# Designing a minibinder for a STAS/SEC14 domain-containing protein

The target is a STAS/SEC14 domain-containing protein from Pseudomonadota.

Target sequence: MACELVWEPEGVLSKFSGRISGTEFLDTVARIQSDARYDDARYVIHDLSAVATDEISDAVLTELSILHFGACASCPNCRVVFVTTDAALSERVERILMAPKMKSYDVEIRPTVVEARDWLDTQPQLLRLSDVMGFWSR

Starting binder sequence: SEDDADARRALYEELLERALVIFRARFRRRRRRYGPELFNEATEEEMEAALEDFTEVVLDFIEEEAAAQ

Structure prediction before any mutation:
Amino acid sequence: MACELVWEPEGVLSKFSGRISGTEFLDTVARIQSDARYDDARYVIHDLSAVATDEISDAVLTELSILHFGACASCPNCRVVFVTTDAALSERVERILMAPKMKSYDVEIRPTVVEARDWLDTQPQLLRLSDVMGFWSR
Amino acid sequence: SEDDADARRALYEELLERALVIFRARFRRRRRRYGPELFNEATEEEMEAALEDFTEVVLDFIEEEAAAQ
Repeated sequence: MACELVWEPEGVLSKFSGRISGTEFLDTVARIQSDARYDDARYVIHDLSAVATDEISDAVLTELSILHFGACASCPNCRVVFVTTDAALSERVERILMAPKMKSYDVEIRPTVVEARDWLDTQPQLLRLSDVMGFWSR
Repeated sequence: SEDDADARRALYEELLERALVIFRARFRRRRRRYGPELFNEATEEEMEAALEDFTEVVLDFIEEEAAAQ
């Protein structure tokens, strides 16, 4: 498994490549959520566009929904974007994470990182965070 | 199978425990960084109550997933 974490001022980009097991993916998410930089994060972008084979099953995504629920309880102003063109993975993410049984993060799927960032930039909270820095100066 | 369901339940319970550790660590970091006044929406009692509610929700989910198998 190859994964590079790119921590950014307001979020994190996780870039995966090669063959990714469910355990490796879940461990990466847990490490992101455990990092002190996550405490103020507004997004996570999981870039899976260079993944040749994934073992991100229904069971793995269900397990991820537990981690999302826990993280959302203490860090609720975050959004998650999966970057992939894999239709089967997209269907599983839509079914399990985009209509979760437990209150959780907004999850989105886009085909490229550029489109993921575009979606994030158009969300009111991300745009308003950038714009409300003067709000706090009151 | 029941063995598979038991293994999945144990895994979900381990994930719950990991999530609780992360939650508690984040609470402590935020109190150090921002202080009680700025982070006053969660006292220690409120944090523990939130963790109990979170735990109950996850345990109910685990039971639903076990029943679905």

Every structure and change in binding described here comes from computation, not from experiment.

## A19G and F54D

This mutant is predicted to bind far worse than the starting design. Binder F54, on the second helix, lies against target F69 and G70, whereas aspartate reaches only F69. Position 19, on the first helix, just grazes target G70 as either alanine or glycine. The binder shifts, and its R18 loses a salt bridge to target D27.

A charge on a nonpolar patch is probably costly, and glycine tends to destabilize helices, so either substitution could be responsible. The starting design remains the running best.

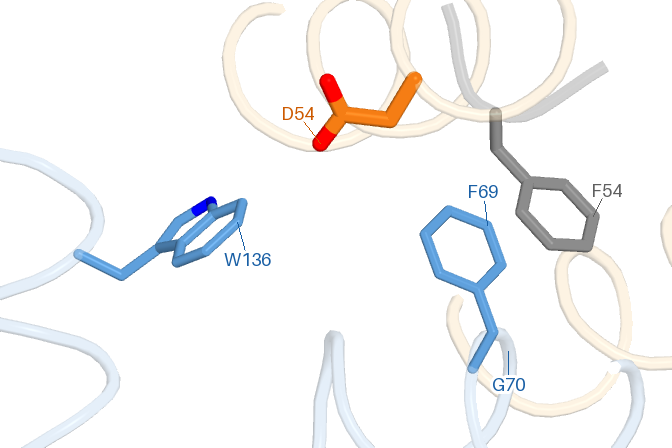
F54D beside target F69, G70 and W136, with the old side chain in gray, the new one in orange and target residues in blue. These views use one predicted model apiece and draw its polar contacts as dashes; only those that persist from model to model count as bonds in the text.

## R33I and F54E

Predicted affinity is far lower with this pair. Isoleucine at binder position 33 gives up arginine's salt bridge to target D40. Glutamate at 54 touches target F69 and M102 but leaves G70. The binder again moves, with its L11 and Y12 losing contact with target E63.

The effects can't be separated, but both mutants with an acid at 54 fare badly, suggesting that this patch prefers a hydrophobic partner.

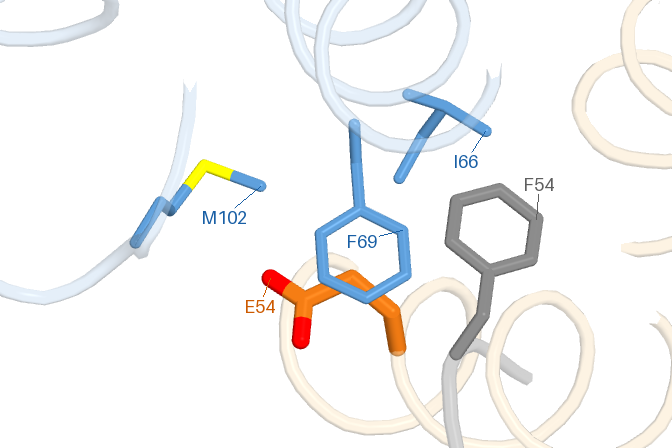
F54E with target I66, F69 and M102, the old binder overlaid on the new pose.

## I22L and R26S

Together, these first-helix substitutions give lower predicted affinity. Leucine at 22 meets target Q33 and S34 just as isoleucine does. The bigger change is at binder R26, which forms a salt bridge with target D39, hydrogen-bonds to S74 and the Q33 backbone, and rests against Y38 and C75.

Serine replaces all that with a hydrogen bond to D39, and the binder's R18 also loses its salt bridge. The emptied site at 26 is the likelier cause, though it isn't tested alone.

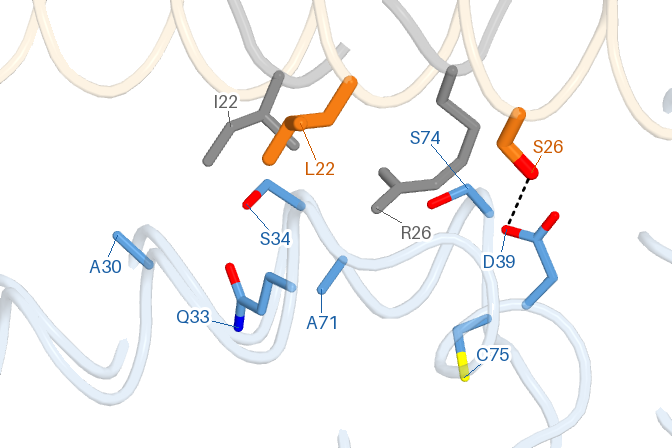
R26S and I22L among target A30, Q33, S34, D39, A71, S74 and C75.

## E64Y

The E64Y mutant is predicted to bind worse. Binder position 64, on the second helix, only brushes target K101 with either side chain, so the contacts don't explain the drop. One possibility is that glutamate offers a loose attraction to the lysine that tyrosine lacks.

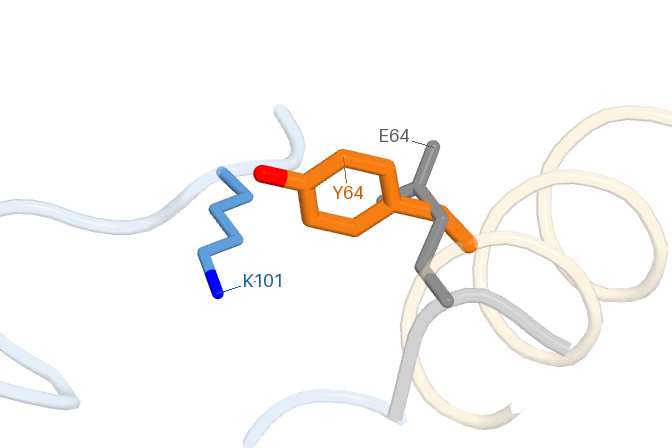
E64Y near target K101.

## R30N and V57M

Here predicted affinity is far lower, and the model cannot place the binder reliably. In the running best, binder R30 hydrogen-bonds to the backbone of target D39 and S74, while binder V57 sits against target F69 and M102.

Asparagine may be too short for its site, or methionine too long for its own. Without a trustworthy structure, both are guesses.

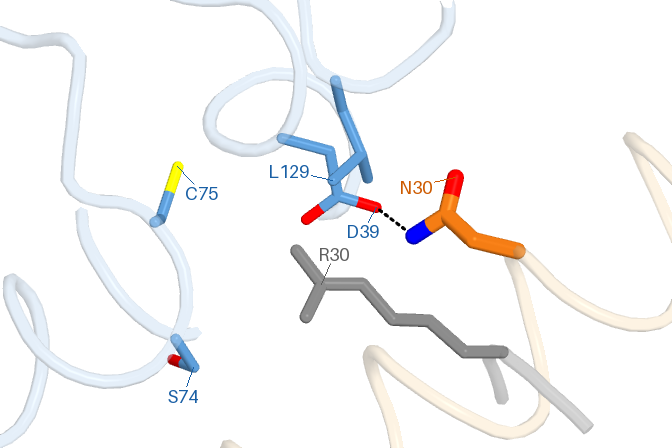
R30N with target D39, S74, C75 and L129.

## Y34R

On its own, Y34R is predicted to bind far worse, again with no dependable binding mode. Binder Y34, on the first helix, hydrogen-bonds to target D40. Arginine might seem a natural partner for that aspartate, but it removes an aromatic ring and adds charge to an already arginine-rich stretch. Either could matter, though the new contacts are unknown.

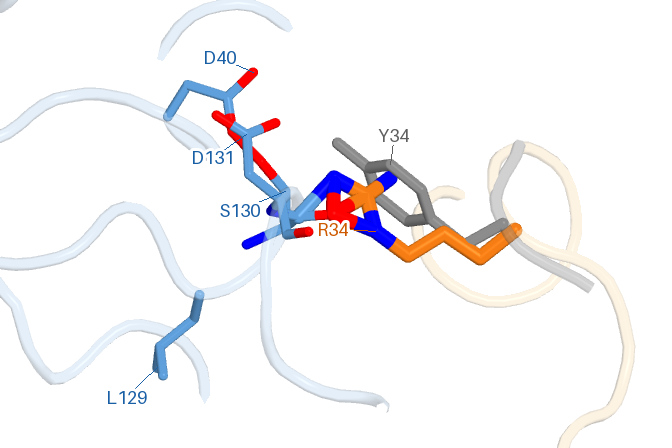
Y34R with target D40, L129, S130 and D131.

## R29K and E65N

This pair also has far lower predicted affinity, and its position on the target is uncertain. Both original binder residues form salt bridges: R29 with target D39, while also touching A36, and E65 with target K101.

Lysine keeps the charge but lacks arginine's broad hydrogen-bonding head, and asparagine is neutral. Weakening widely separated anchors at once might explain the result. The starting design is still the running best.

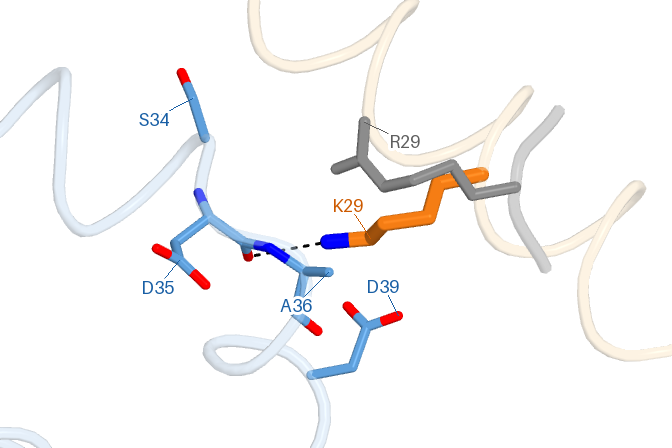
R29K alongside target S34, D35, A36 and D39.

## L11E and A25E

With these first-helix glutamates, the mutant is predicted to bind better. Binder L11 rests against target E63, and its replacement puts a negative charge near that acid, which is normally unfavorable. Position 25 has no lasting target contact before or after. Nearby, binder I22 trades target S34 for A30.

The contacts don't account for the gain. E25 could stabilize the helix by pairing with neighboring arginines, but neither substitution is isolated. Both are carried forward in the new running best.

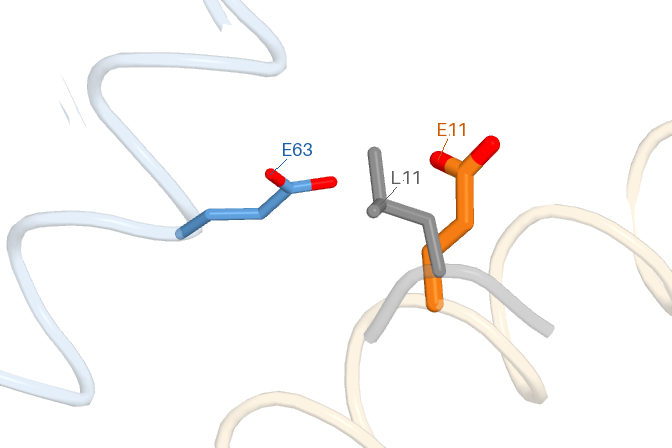
L11E next to target E63.

## R18M and R26H

Predicted affinity is about the same as for the running best. Methionine at binder position 18 loses the salt bridge to target D27, keeps A30 and adds L67. Histidine at 26 loses the salt bridge to target D39, yet retains the hydrogen bonds to Q33 and S74 and the contacts with Y38 and C75.

Set beside the serine mutant, this suggests that filling the site and hydrogen bonding matter more at 26 than charge. Neither substitution is kept.

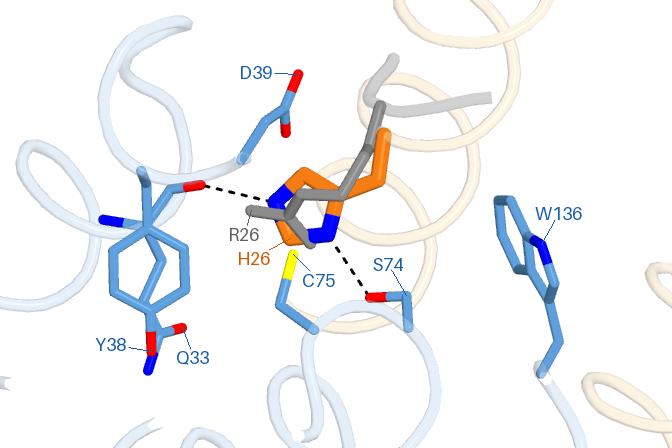
R26H surrounded by target Q33, Y38, D39, S74, C75 and W136.

## R33E and F39Y

This mutant is predicted to bind about as well, so the running best stands. Reversing the charge at binder position 33 removes the salt bridge to target D40. In the binder's loop, F39 only skims target V132, while tyrosine settles against M133.

The salt bridge may be dispensable, or the new loop contact may offset its loss.

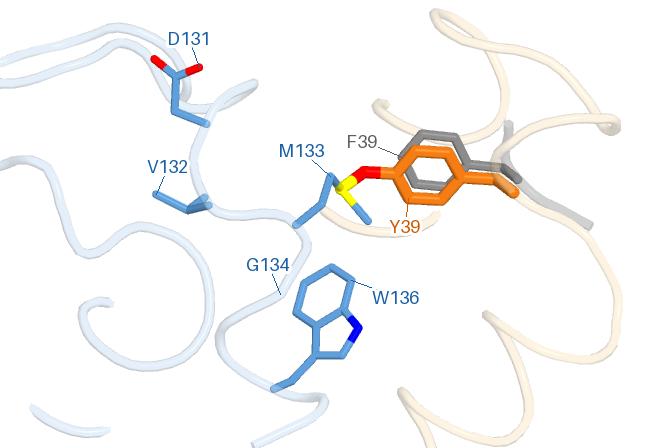
F39Y with target D131, V132, M133, G134 and W136.

## L38Y

Predicted affinity is higher with L38Y, which joins the running best. This binder loop position is at the edge of the interface: leucine lightly touches target V132 and M133, and tyrosine just as lightly touches L129 and S130.

Such faint contacts offer little explanation. Tyrosine may suit a partly exposed position better, or help the loop settle near the target's C-terminal region.

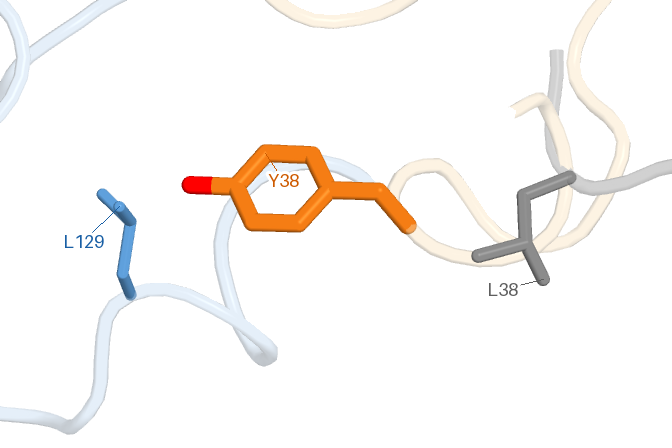
L38Y near target L129, the old binder overlaid on the new pose.

## L15A

The L15A mutant is predicted to bind better and becomes the running best. Binder L15 contacts target E63, I66 and L67, and alanine keeps E63 and I66. Other contacts appear along the first helix: binder Y12 reaches target A59, binder A19 meets target L67, and binder R29 hydrogen-bonds to the backbone of target S34.

A plausible reading is that the smaller side chain lets the whole helix sit more snugly, while still favoring helical structure.

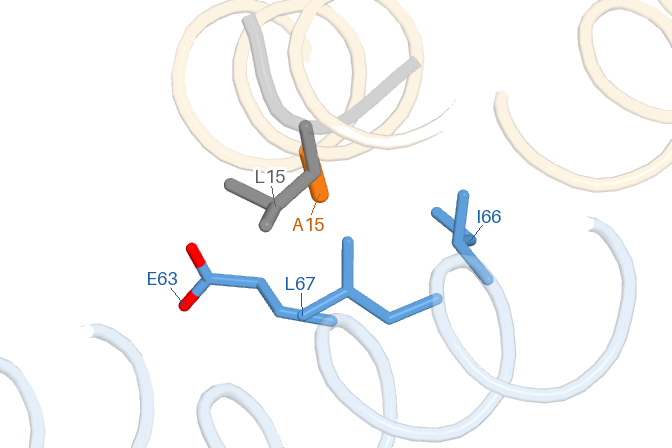
L15A facing target E63, I66 and L67.

## F23M

F23M leaves predicted affinity essentially unchanged and is not kept. In the running best, binder F23 nestles against target A73, S74 and W136. Methionine holds on to W136 and exchanges the others for G70, while binder A42 loses touch with W136. A flexible hydrophobic side chain seems able to stand in for the ring.

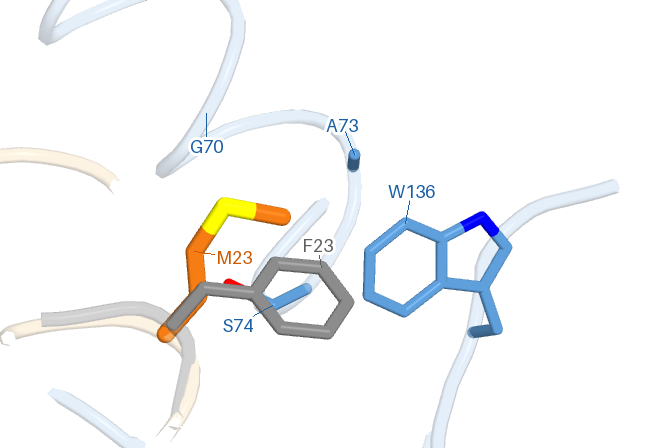
F23M with target G70, A73, S74 and W136.

## E11Q

The model predicts similar affinity for E11Q, so glutamate stays. Glutamine at binder position 11 replaces the like-charge pairing with a hydrogen bond to target E63, but binder F27 loses contact with target W136.

These changes may cancel, or the repulsion may cost little to begin with, as is common where water screens the charges.

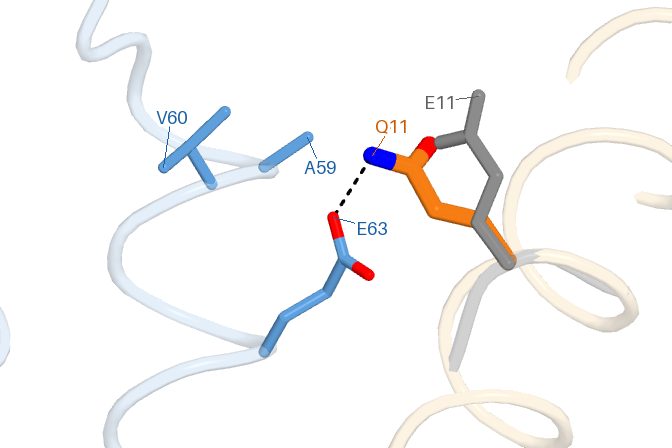
E11Q near target A59, V60 and E63.

## R30M

This mutant is predicted to bind much like the running best, which keeps its arginine. Methionine at binder position 30 gives up the hydrogen bonds to the backbone of target D39 and S74, but lies against D39 and retains L129. Binder Y34 gains target M133, while binder A42 and E65 lose target W136 and T62, respectively.

Those hydrogen bonds therefore look replaceable here, perhaps because another long side chain covers the same surface.

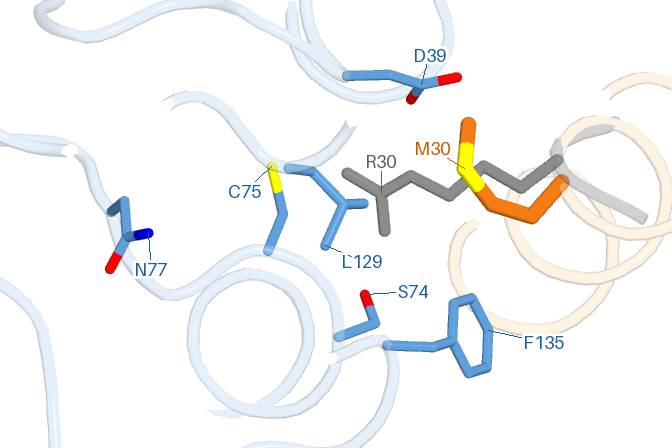
R30M among target D39, S74, C75, N77, L129 and F135.

## N40Q

Predicted affinity holds about level with N40Q, and the substitution is not carried forward. In the binder's loop, N40 grazes target G134, and glutamine makes no persistent contact. Binder R30 also loses its hydrogen bonds to the target backbone, another hint that they contribute little.

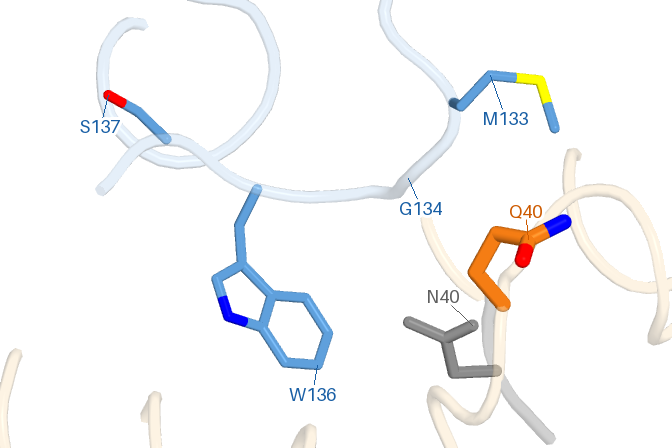
N40Q with target M133, G134, W136 and S137.

## The final design

The best design overall carries L11E, L15A, A25E and L38Y. It is predicted to bind far better than the starting design, and its modelled interface is confident.

Final binder sequence: SEDDADARRAEYEEALERALVIFRERFRRRRRRYGPEYFNEATEEEMEAALEDFTEVVLDFIEEEAAAQ

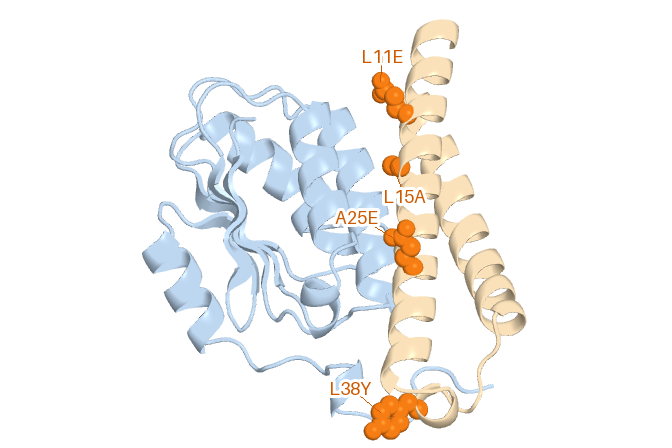
The final complex, with the target in pale blue, the binder in pale orange and the side chains that differ from the start as orange spheres.

## What this target wants from a binder

The predictions favor a hydrophobic face against target I66, F69, G70 and M102, supplied by binder Y12, F54, V57, V58 and F61. Beside it, small alanine does better than leucine at binder position 15. Binder position 23, next to target W136, accepts phenylalanine or methionine.

Around target Q33, D39 and S74, the predictions favor a sizeable hydrogen-bonding side chain at binder position 26, such as arginine or histidine, and a long one at 30, such as arginine or methionine. Binder R29 and E65, which pair with target D39 and K101, are worth keeping, although they are only tested together. The salt bridges from binder R18 and R33 appear more negotiable.

At the edges, the model favors tyrosine at binder position 38 and the glutamate pair at 11 and 25, with glutamine doing as well at 11. It disfavors Y34R and E64Y. On the evidence of paired substitutions, it is also best to avoid acids at 54, serine at 26, and R30N combined with V57M.